# Fitting a minibinder to a BrnT family toxin

The surface covered by this binder was made of an exposed β-strand edge, the short loop leading into it, and a neighboring helix near the C-terminus. The strand offered backbone hydrogen bonds, while the loop and helix mixed nonpolar side chains with polar and acidic ones. This surface belongs to the target, a bacterial toxin of the BrnT family.

Target sequence: MKYTWDTEKNAANLKRHKIAFEDAKRIFENPTVEKIDNRFDYGEVRVYAIGLVNGLEITVIYTDRANNERRIISAWRSEPHERRTYWKNLED

Starting binder, 78 residues: MLRIRALPIRRDAIRRAARAKSGRELYAVFLDGRRRVLASPTMTPRLKASSISFLKALYRHRAERFGGVLFDPDDADQ

The two are predicted to dock like this:
Amino acid sequence: MKYTWDTEKNAANLKRHKIAFEDAKRIFENPTVEKIDNRFDYGEVRVYAIGLVNGLEITVIYTDRANNERRIISAWRSEPHERRTYWKNLED
Amino acid sequence: MLRIRALPIRRDAIRRAARAKSGRELYAVFLDGRRRVLASPTMTPRLKASSISFLKALYRHRAERFGGVLFDPDDADQ
């Protein structure tokens, strides 16, 4: 899996959410709970993923492209309700 | 629709942790998962460390149903 992102969006995300996309991509090393983001027609399939980095729940928005490419769009420390969703759905 | 994305070793650990009937049984699941990760011939050291961090988080979270962490999972690293 090759991870890509817009460098200016990565810098903005680090400033706003204190999470660099280089760290956020690590959620995919372990189990994730995911759903398709269908709030808009983005012209691509965007996915909400909740996973763990260093024991902390992190939410990532990504889209998959051709040639095994995963593009990271946004990332933030999961909100309390997202953290509950992660652990609840991991019981199956 | 929500879906779980997990490799076989972690999927097994998740199932067994959900089915544990005591804090002691839960800790045994954690120790077994840790042993299997460390013994993997295909995982890089970084992926092993990441996987063990996940197993510790799973153990700590599930331990809440038994009144909290009975055995500190970091002690397994000693």

The binder's first strand paired with target T32 and E34. Its first helix rested against target P31 and L90, and its third helix ran from target E29 and N30 across to W87. All structures and effects described here came from computation, not from experiment. Each variant was built on the best design so far and compared with it.

## 1. H61R

Binder H61, in the third helix, lay against target W87. Once H61R was introduced, the predicted interaction persisted essentially unaltered, and histidine stayed. Arginine also rested on W87, suggesting that either side chain could cover the ring.

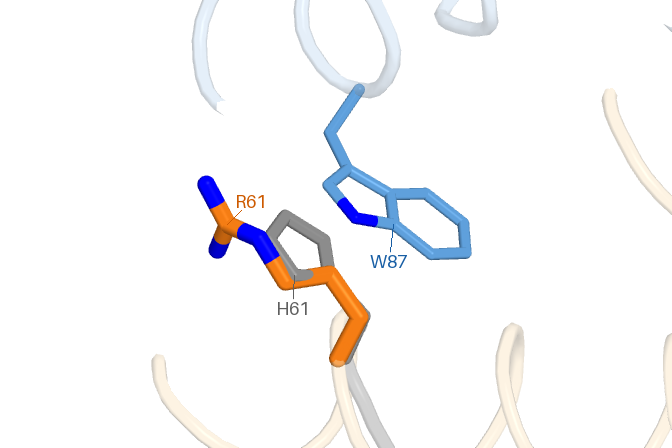
H61R beside target W87, with the old side chain in gray, the new one in orange and the target residue in blue. In every panel, a dashed line is a polar contact in that particular model; only those that persist from model to model count as bonds in the text.

## 2. R3P

Binder R3 leaned on target E34 and shared a backbone hydrogen bond with it. Our model suggested that R3P hindered recognition of the target, and it was dropped. Proline made no lasting contact, and neighboring binder L2 lost its hold on target V33, K35 and N89. Proline lacks a backbone NH and fits poorly into a paired strand, which probably loosened this segment.

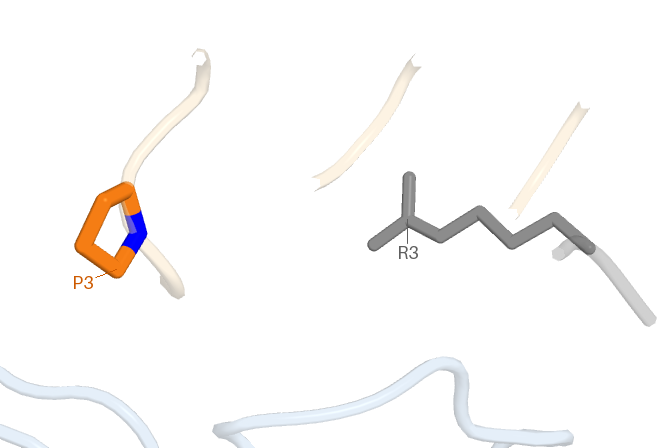
R3P, with the old binder laid onto the new pose and no target residue near enough to draw.

## 3. R46Q

Binder R46 formed a salt bridge with target E29 but also sat near the positively charged target R26. R46Q was a probable wash in the predictions and was not kept. Glutamine had no stable contact with the target, so losing an attraction and a repulsion together may have evened out.

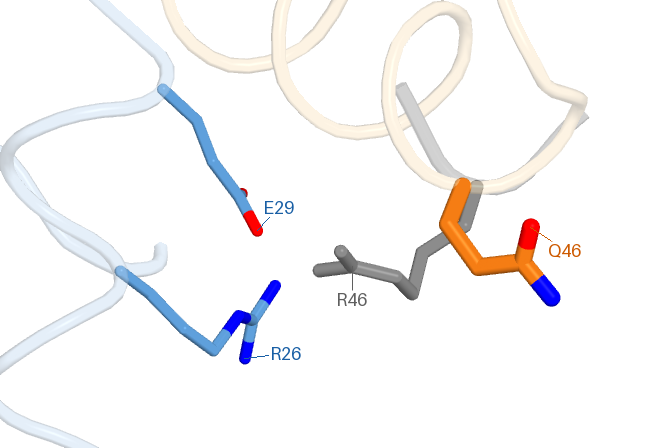
R46Q with target R26 and E29.

## 4. S50Y

Binder S50, in the third helix, hydrogen-bonded to target E29 and N30. Once S50Y was introduced, the predicted interaction weakened sharply, so serine stayed. The binder could no longer be placed reliably on the target. A tyrosine ring was probably too large for a spot where even the binder's backbone came within hydrogen-bonding distance of N30.

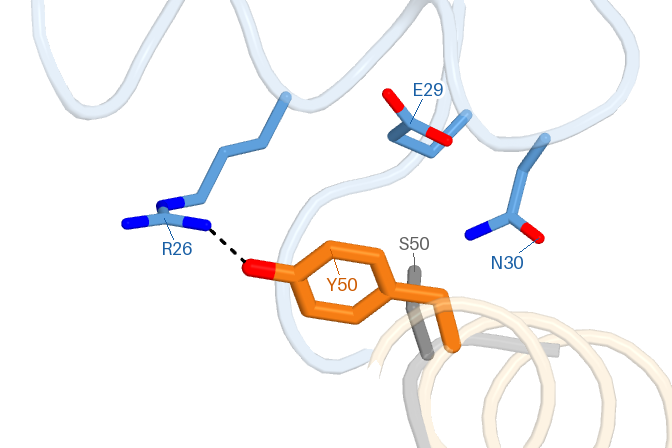
S50Y with target R26, E29 and N30.

## 5. S51G

Binder S51, next along the helix, only grazed target N30. Our model suggested that S51G enhanced recognition, and this became the best design so far. Glycine remained at the fringe of N30, while binder R10 lost its hydrogen bond to the backbone of target E29. These contacts did not explain the gain, though removing the side chain may have let the helix settle differently.

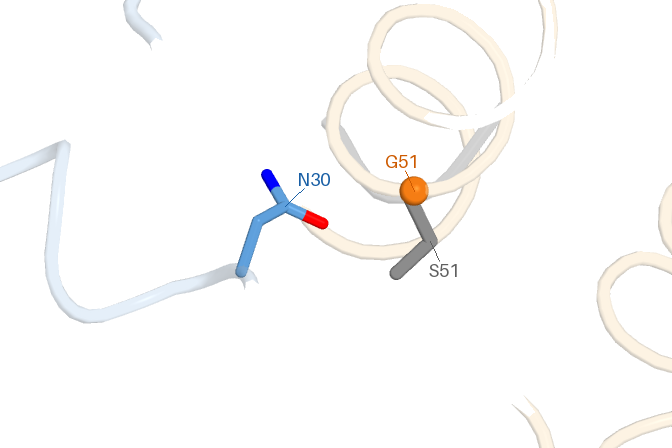
S51G near target N30.

## 6. I4V

Binder I4, in the first strand, pressed against target N89 and L90. The computed verdict on I4V was a probable improvement, and it was carried forward with S51G. Valine kept the L90 contact and withdrew from N89. It is still nonpolar and well suited to a strand, and being one carbon smaller may have eased the fit.

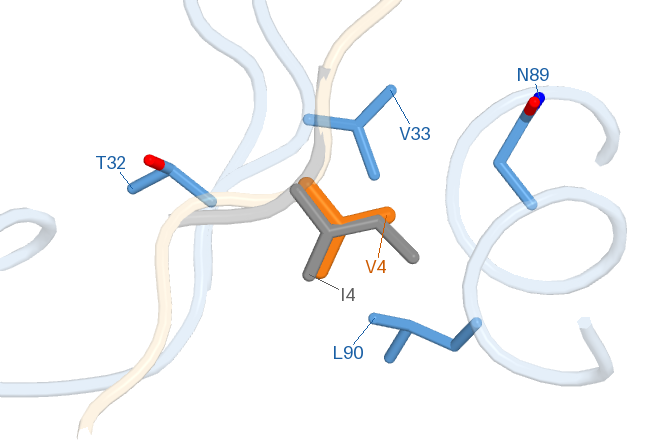
I4V among target T32, V33, N89 and L90.

## 7. G51S

Binder G51 scarcely reached target N30, and G51S restored the original serine. Once it was introduced, the modelled interaction weakened, so glycine stayed. Serine again just brushed N30, and the hydrogen bond from binder R10 to the target E29 backbone returned. The preference for glycine thus held with V4 in place, although its cause remained unclear.

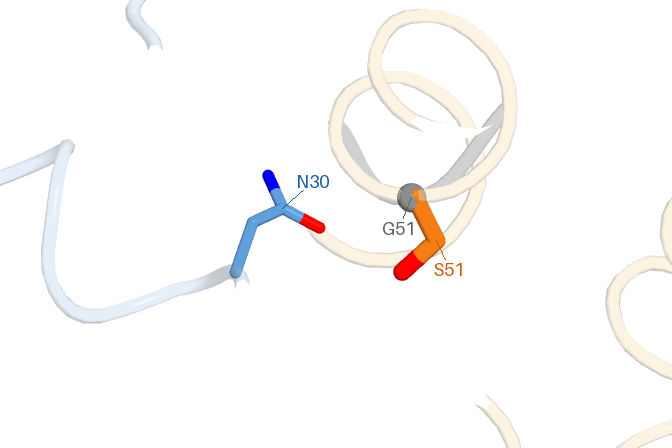
G51S near target N30.

## 8. H61R

Binder H61 still rested on target W87 in the design carrying I4V+S51G. Our model suggested that H61R did not appreciably affect recognition, and it was set aside. Arginine covered W87 as before, while binder R62 again lost its packing against target E91, apparently at little cost.

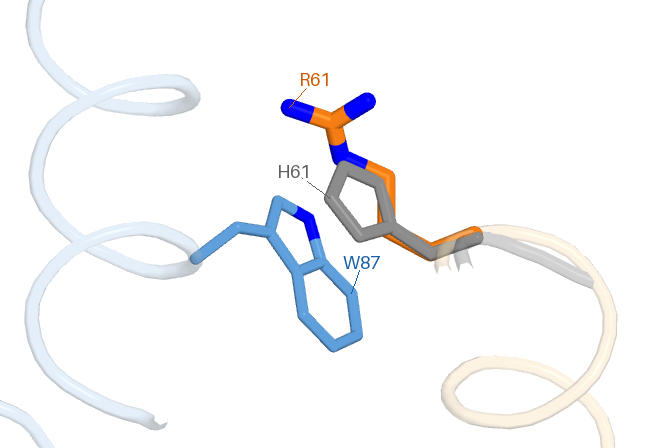
H61R against target W87.

## 9. A57Q

Binder A57, in the third helix, made glancing contact with target L52, G55 and W87. A57Q was predicted to be a probable impairment and was discarded. Glutamine pressed onto G55, while elsewhere binder A18 met target E91 and binder R5 approached the like-charged target R70. The longer side chain may have crowded the target loop and nudged the binder.

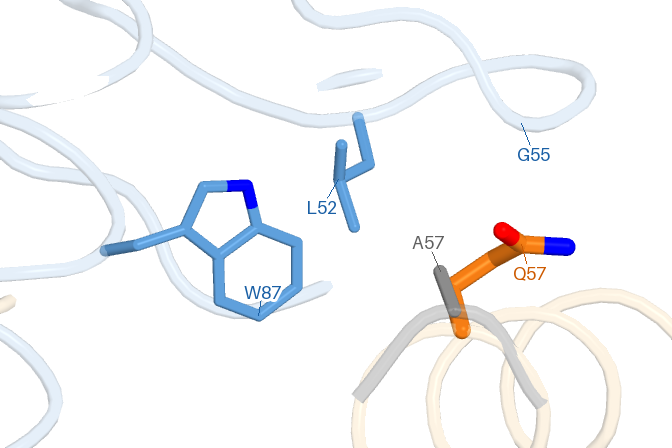
A57Q with target L52, G55 and W87.

## 10. R5H

Binder R5 paired its backbone with target T32, and its side chain lay along target E34 in a salt bridge. Once R5H was introduced, the computed interaction stayed much the same, and arginine was retained. Histidine preserved the backbone bond and the packing without the salt bridge, which implied that the charge pair added little overall.

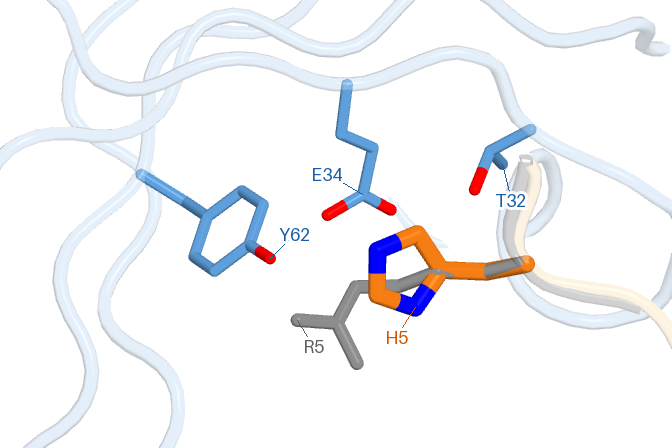
R5H with target T32, E34 and Y62.

## 11. S53Y

Binder S53, in the third helix, skimmed the target loop at N54 and G55. Our model suggested that S53Y severely hindered recognition, and it was rejected. Tyrosine lay against N54, a contact that alone did not explain so large a loss. There may have been too little room for a ring between helix and loop.

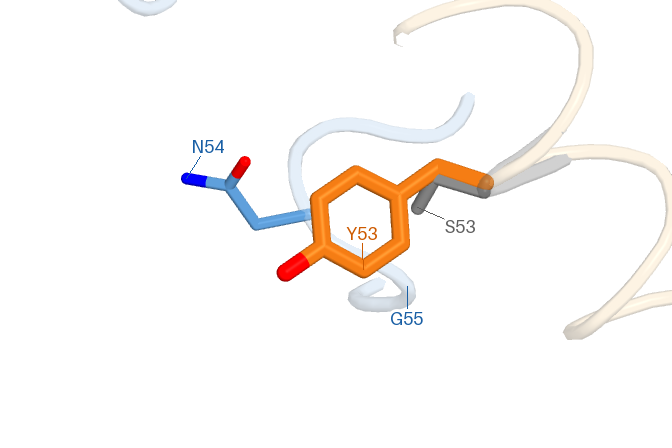
S53Y beside target N54 and G55.

## 12. L2W

Binder L2, just ahead of the first strand, touched target V33, K35 and N89. L2W came out of the modelling as a probable improvement and joined I4V+S51G in the best design so far. Tryptophan kept those partners and also reached target E34, Y48, I50 and T85. Its broad ring probably filled the space between the target's sheet and helix more fully, outweighing a lost hydrogen bond from binder R62 to the target W87 backbone.

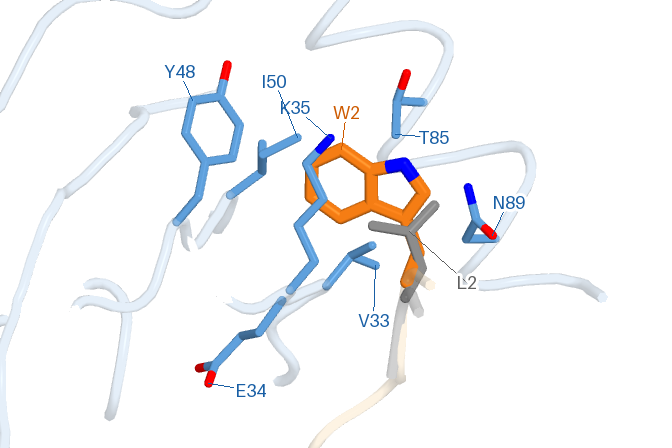
L2W among target V33, E34, K35, Y48, I50, T85 and N89.

## 13. A6L

Binder A6, just after the first strand, sat on target P31. Once A6L was introduced, predicted binding weakened, and alanine stayed. Leucine still touched P31, but binder V4 shifted from target L90 to N89. The added bulk may have displaced the strand, and new hydrogen bonds from binder R10 to target E29 and N30 did not compensate.

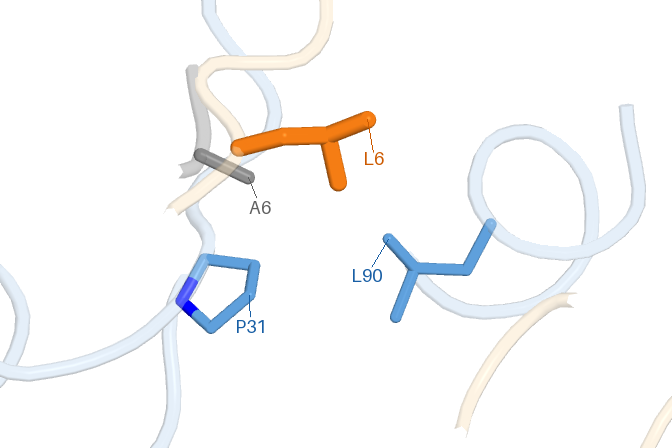
A6L with target P31 and L90.

## 14. L58P

Binder L58, in the third helix, lightly touched target W87 and E91. Our model suggested that L58P hindered recognition, so it was left behind. Proline settled against W87, but among other shifts binder I14 left target P31 and binder R46 lost its salt bridge to target E29. Proline interrupts helical hydrogen bonding, and the distortion probably spread along the interface.

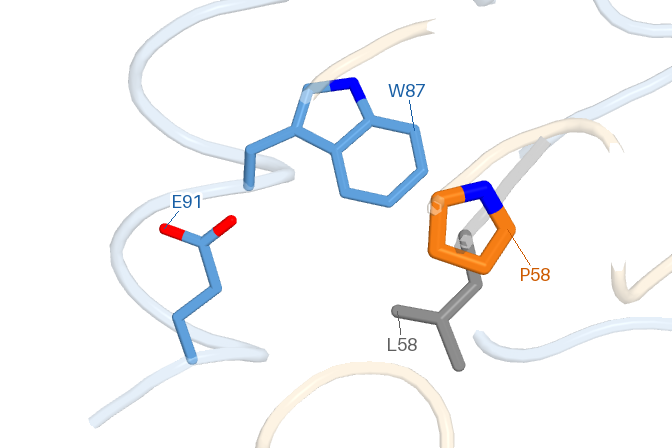
L58P with target W87 and E91.

## 15. R3V

Binder R3 now held target E34 through its backbone alone. The prediction for R3V was a probable wash, and arginine remained. Valine made the same hydrogen bond, consistent with this position depending on its backbone more than its side chain.

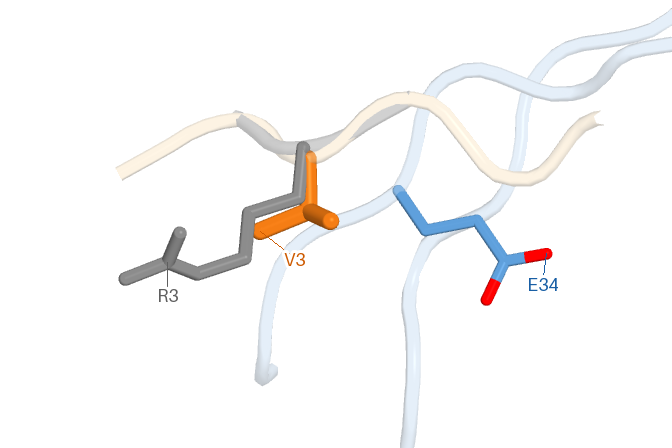
R3V opposite target E34.

## 16. V4N

Binder V4 rested on target L90. Once V4N was introduced, the modelled interaction weakened, so valine was kept. Asparagine made only faint contact with target T32, N89 and L90, although binder R10 and R62 gained hydrogen bonds elsewhere. A polar amide was probably a poor partner for the nonpolar leucine.

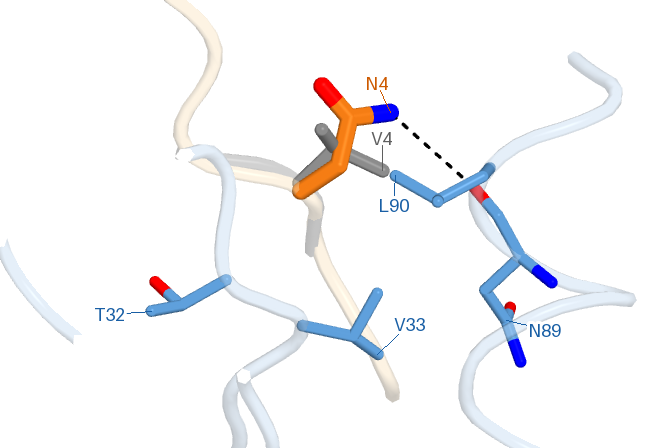
V4N among target T32, V33, N89 and L90.

## 17. R3K

R3K kept the positive charge of binder R3, whose backbone paired with target E34. Our model suggested that it had no real effect on recognition, and it was not adopted. Lysine maintained the pairing just as valine had, again pointing to the backbone as the part that mattered.

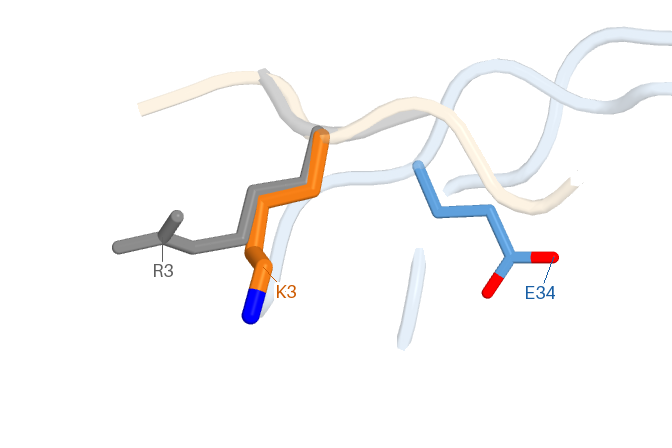
R3K opposite target E34.

## 18. A57F

Binder A57 now sat against target W87. A57F was computed to be a probable impairment, and alanine stayed. Phenylalanine touched target L52, G55 and E57 as well as W87. Since both a polar and an aromatic replacement fared worse, size was the likely problem.

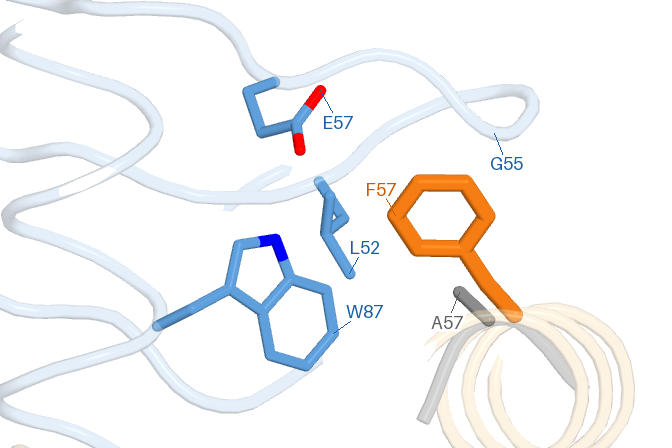
A57F with target L52, G55, E57 and W87.

## 19. W2H

Binder W2 spanned the target's sheet and helix, from V33 and Y48 to T85 and N89. Once W2H was introduced, the predicted interaction weakened, and tryptophan was retained. Histidine held on to target V33, K35, T85 and N89 but lost E34, Y48 and I50. Its smaller, more polar ring probably left the site underfilled.

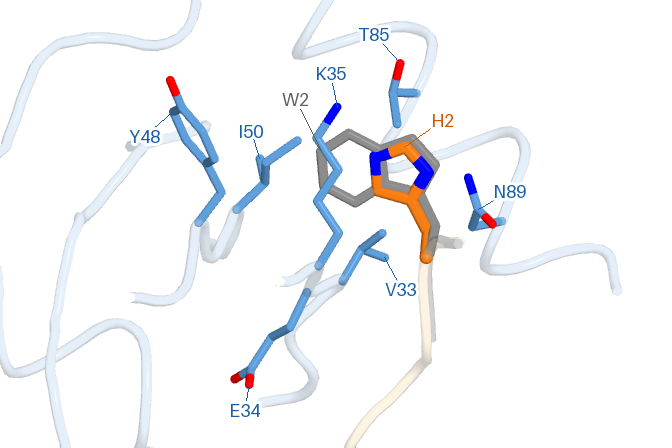
W2H among target V33, E34, K35, Y48, I50, T85 and N89.

## What this target wants from a binder

The best design overall carried L2W+I4V+S51G. Its interface was confidently modelled, and it was predicted to engage the target far better than the starting binder.

Final sequence: MWRVRALPIRRDAIRRAARAKSGRELYAVFLDGRRRVLASPTMTPRLKASGISFLKALYRHRAERFGGVLFDPDDADQ

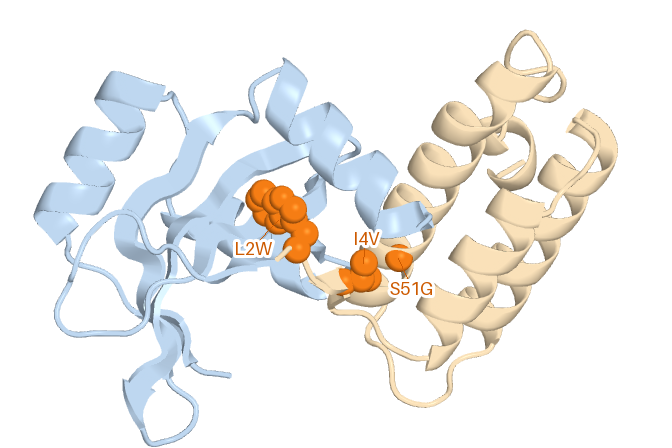
The whole final complex, with the target in pale blue, the binder in pale orange and the side chains that differ from the start as orange spheres.

The predictions favored a binder strand paired with target E34 and T32 through the backbones of positions 3 and 5. Those positions tolerated side-chain changes as long as the pairing survived. Their neighbors were more selective: position 2 did best with a large tryptophan reaching target Y48 and I50, and position 4 with a compact, nonpolar valine against target L90.

Where the binder approached the target's loops, the predictions favored small residues: alanine at 6 and 57, glycine at 51, serine at 53, and a serine at 50 that hydrogen-bonded to target E29 and N30. Binder I14 and F54 covered target P31 and L90, though neither was varied, and either histidine or arginine at 61 served against target W87.

The changes to avoid, by these predictions, were bulk at the close approaches, especially tyrosine at binder 50 or 53, and proline in the paired strand or third helix. The salt bridges from binder R5 and R46 were individually dispensable, and several poorer variants gained hydrogen bonds, so a good fit in shape appeared to matter more than extra polar contacts.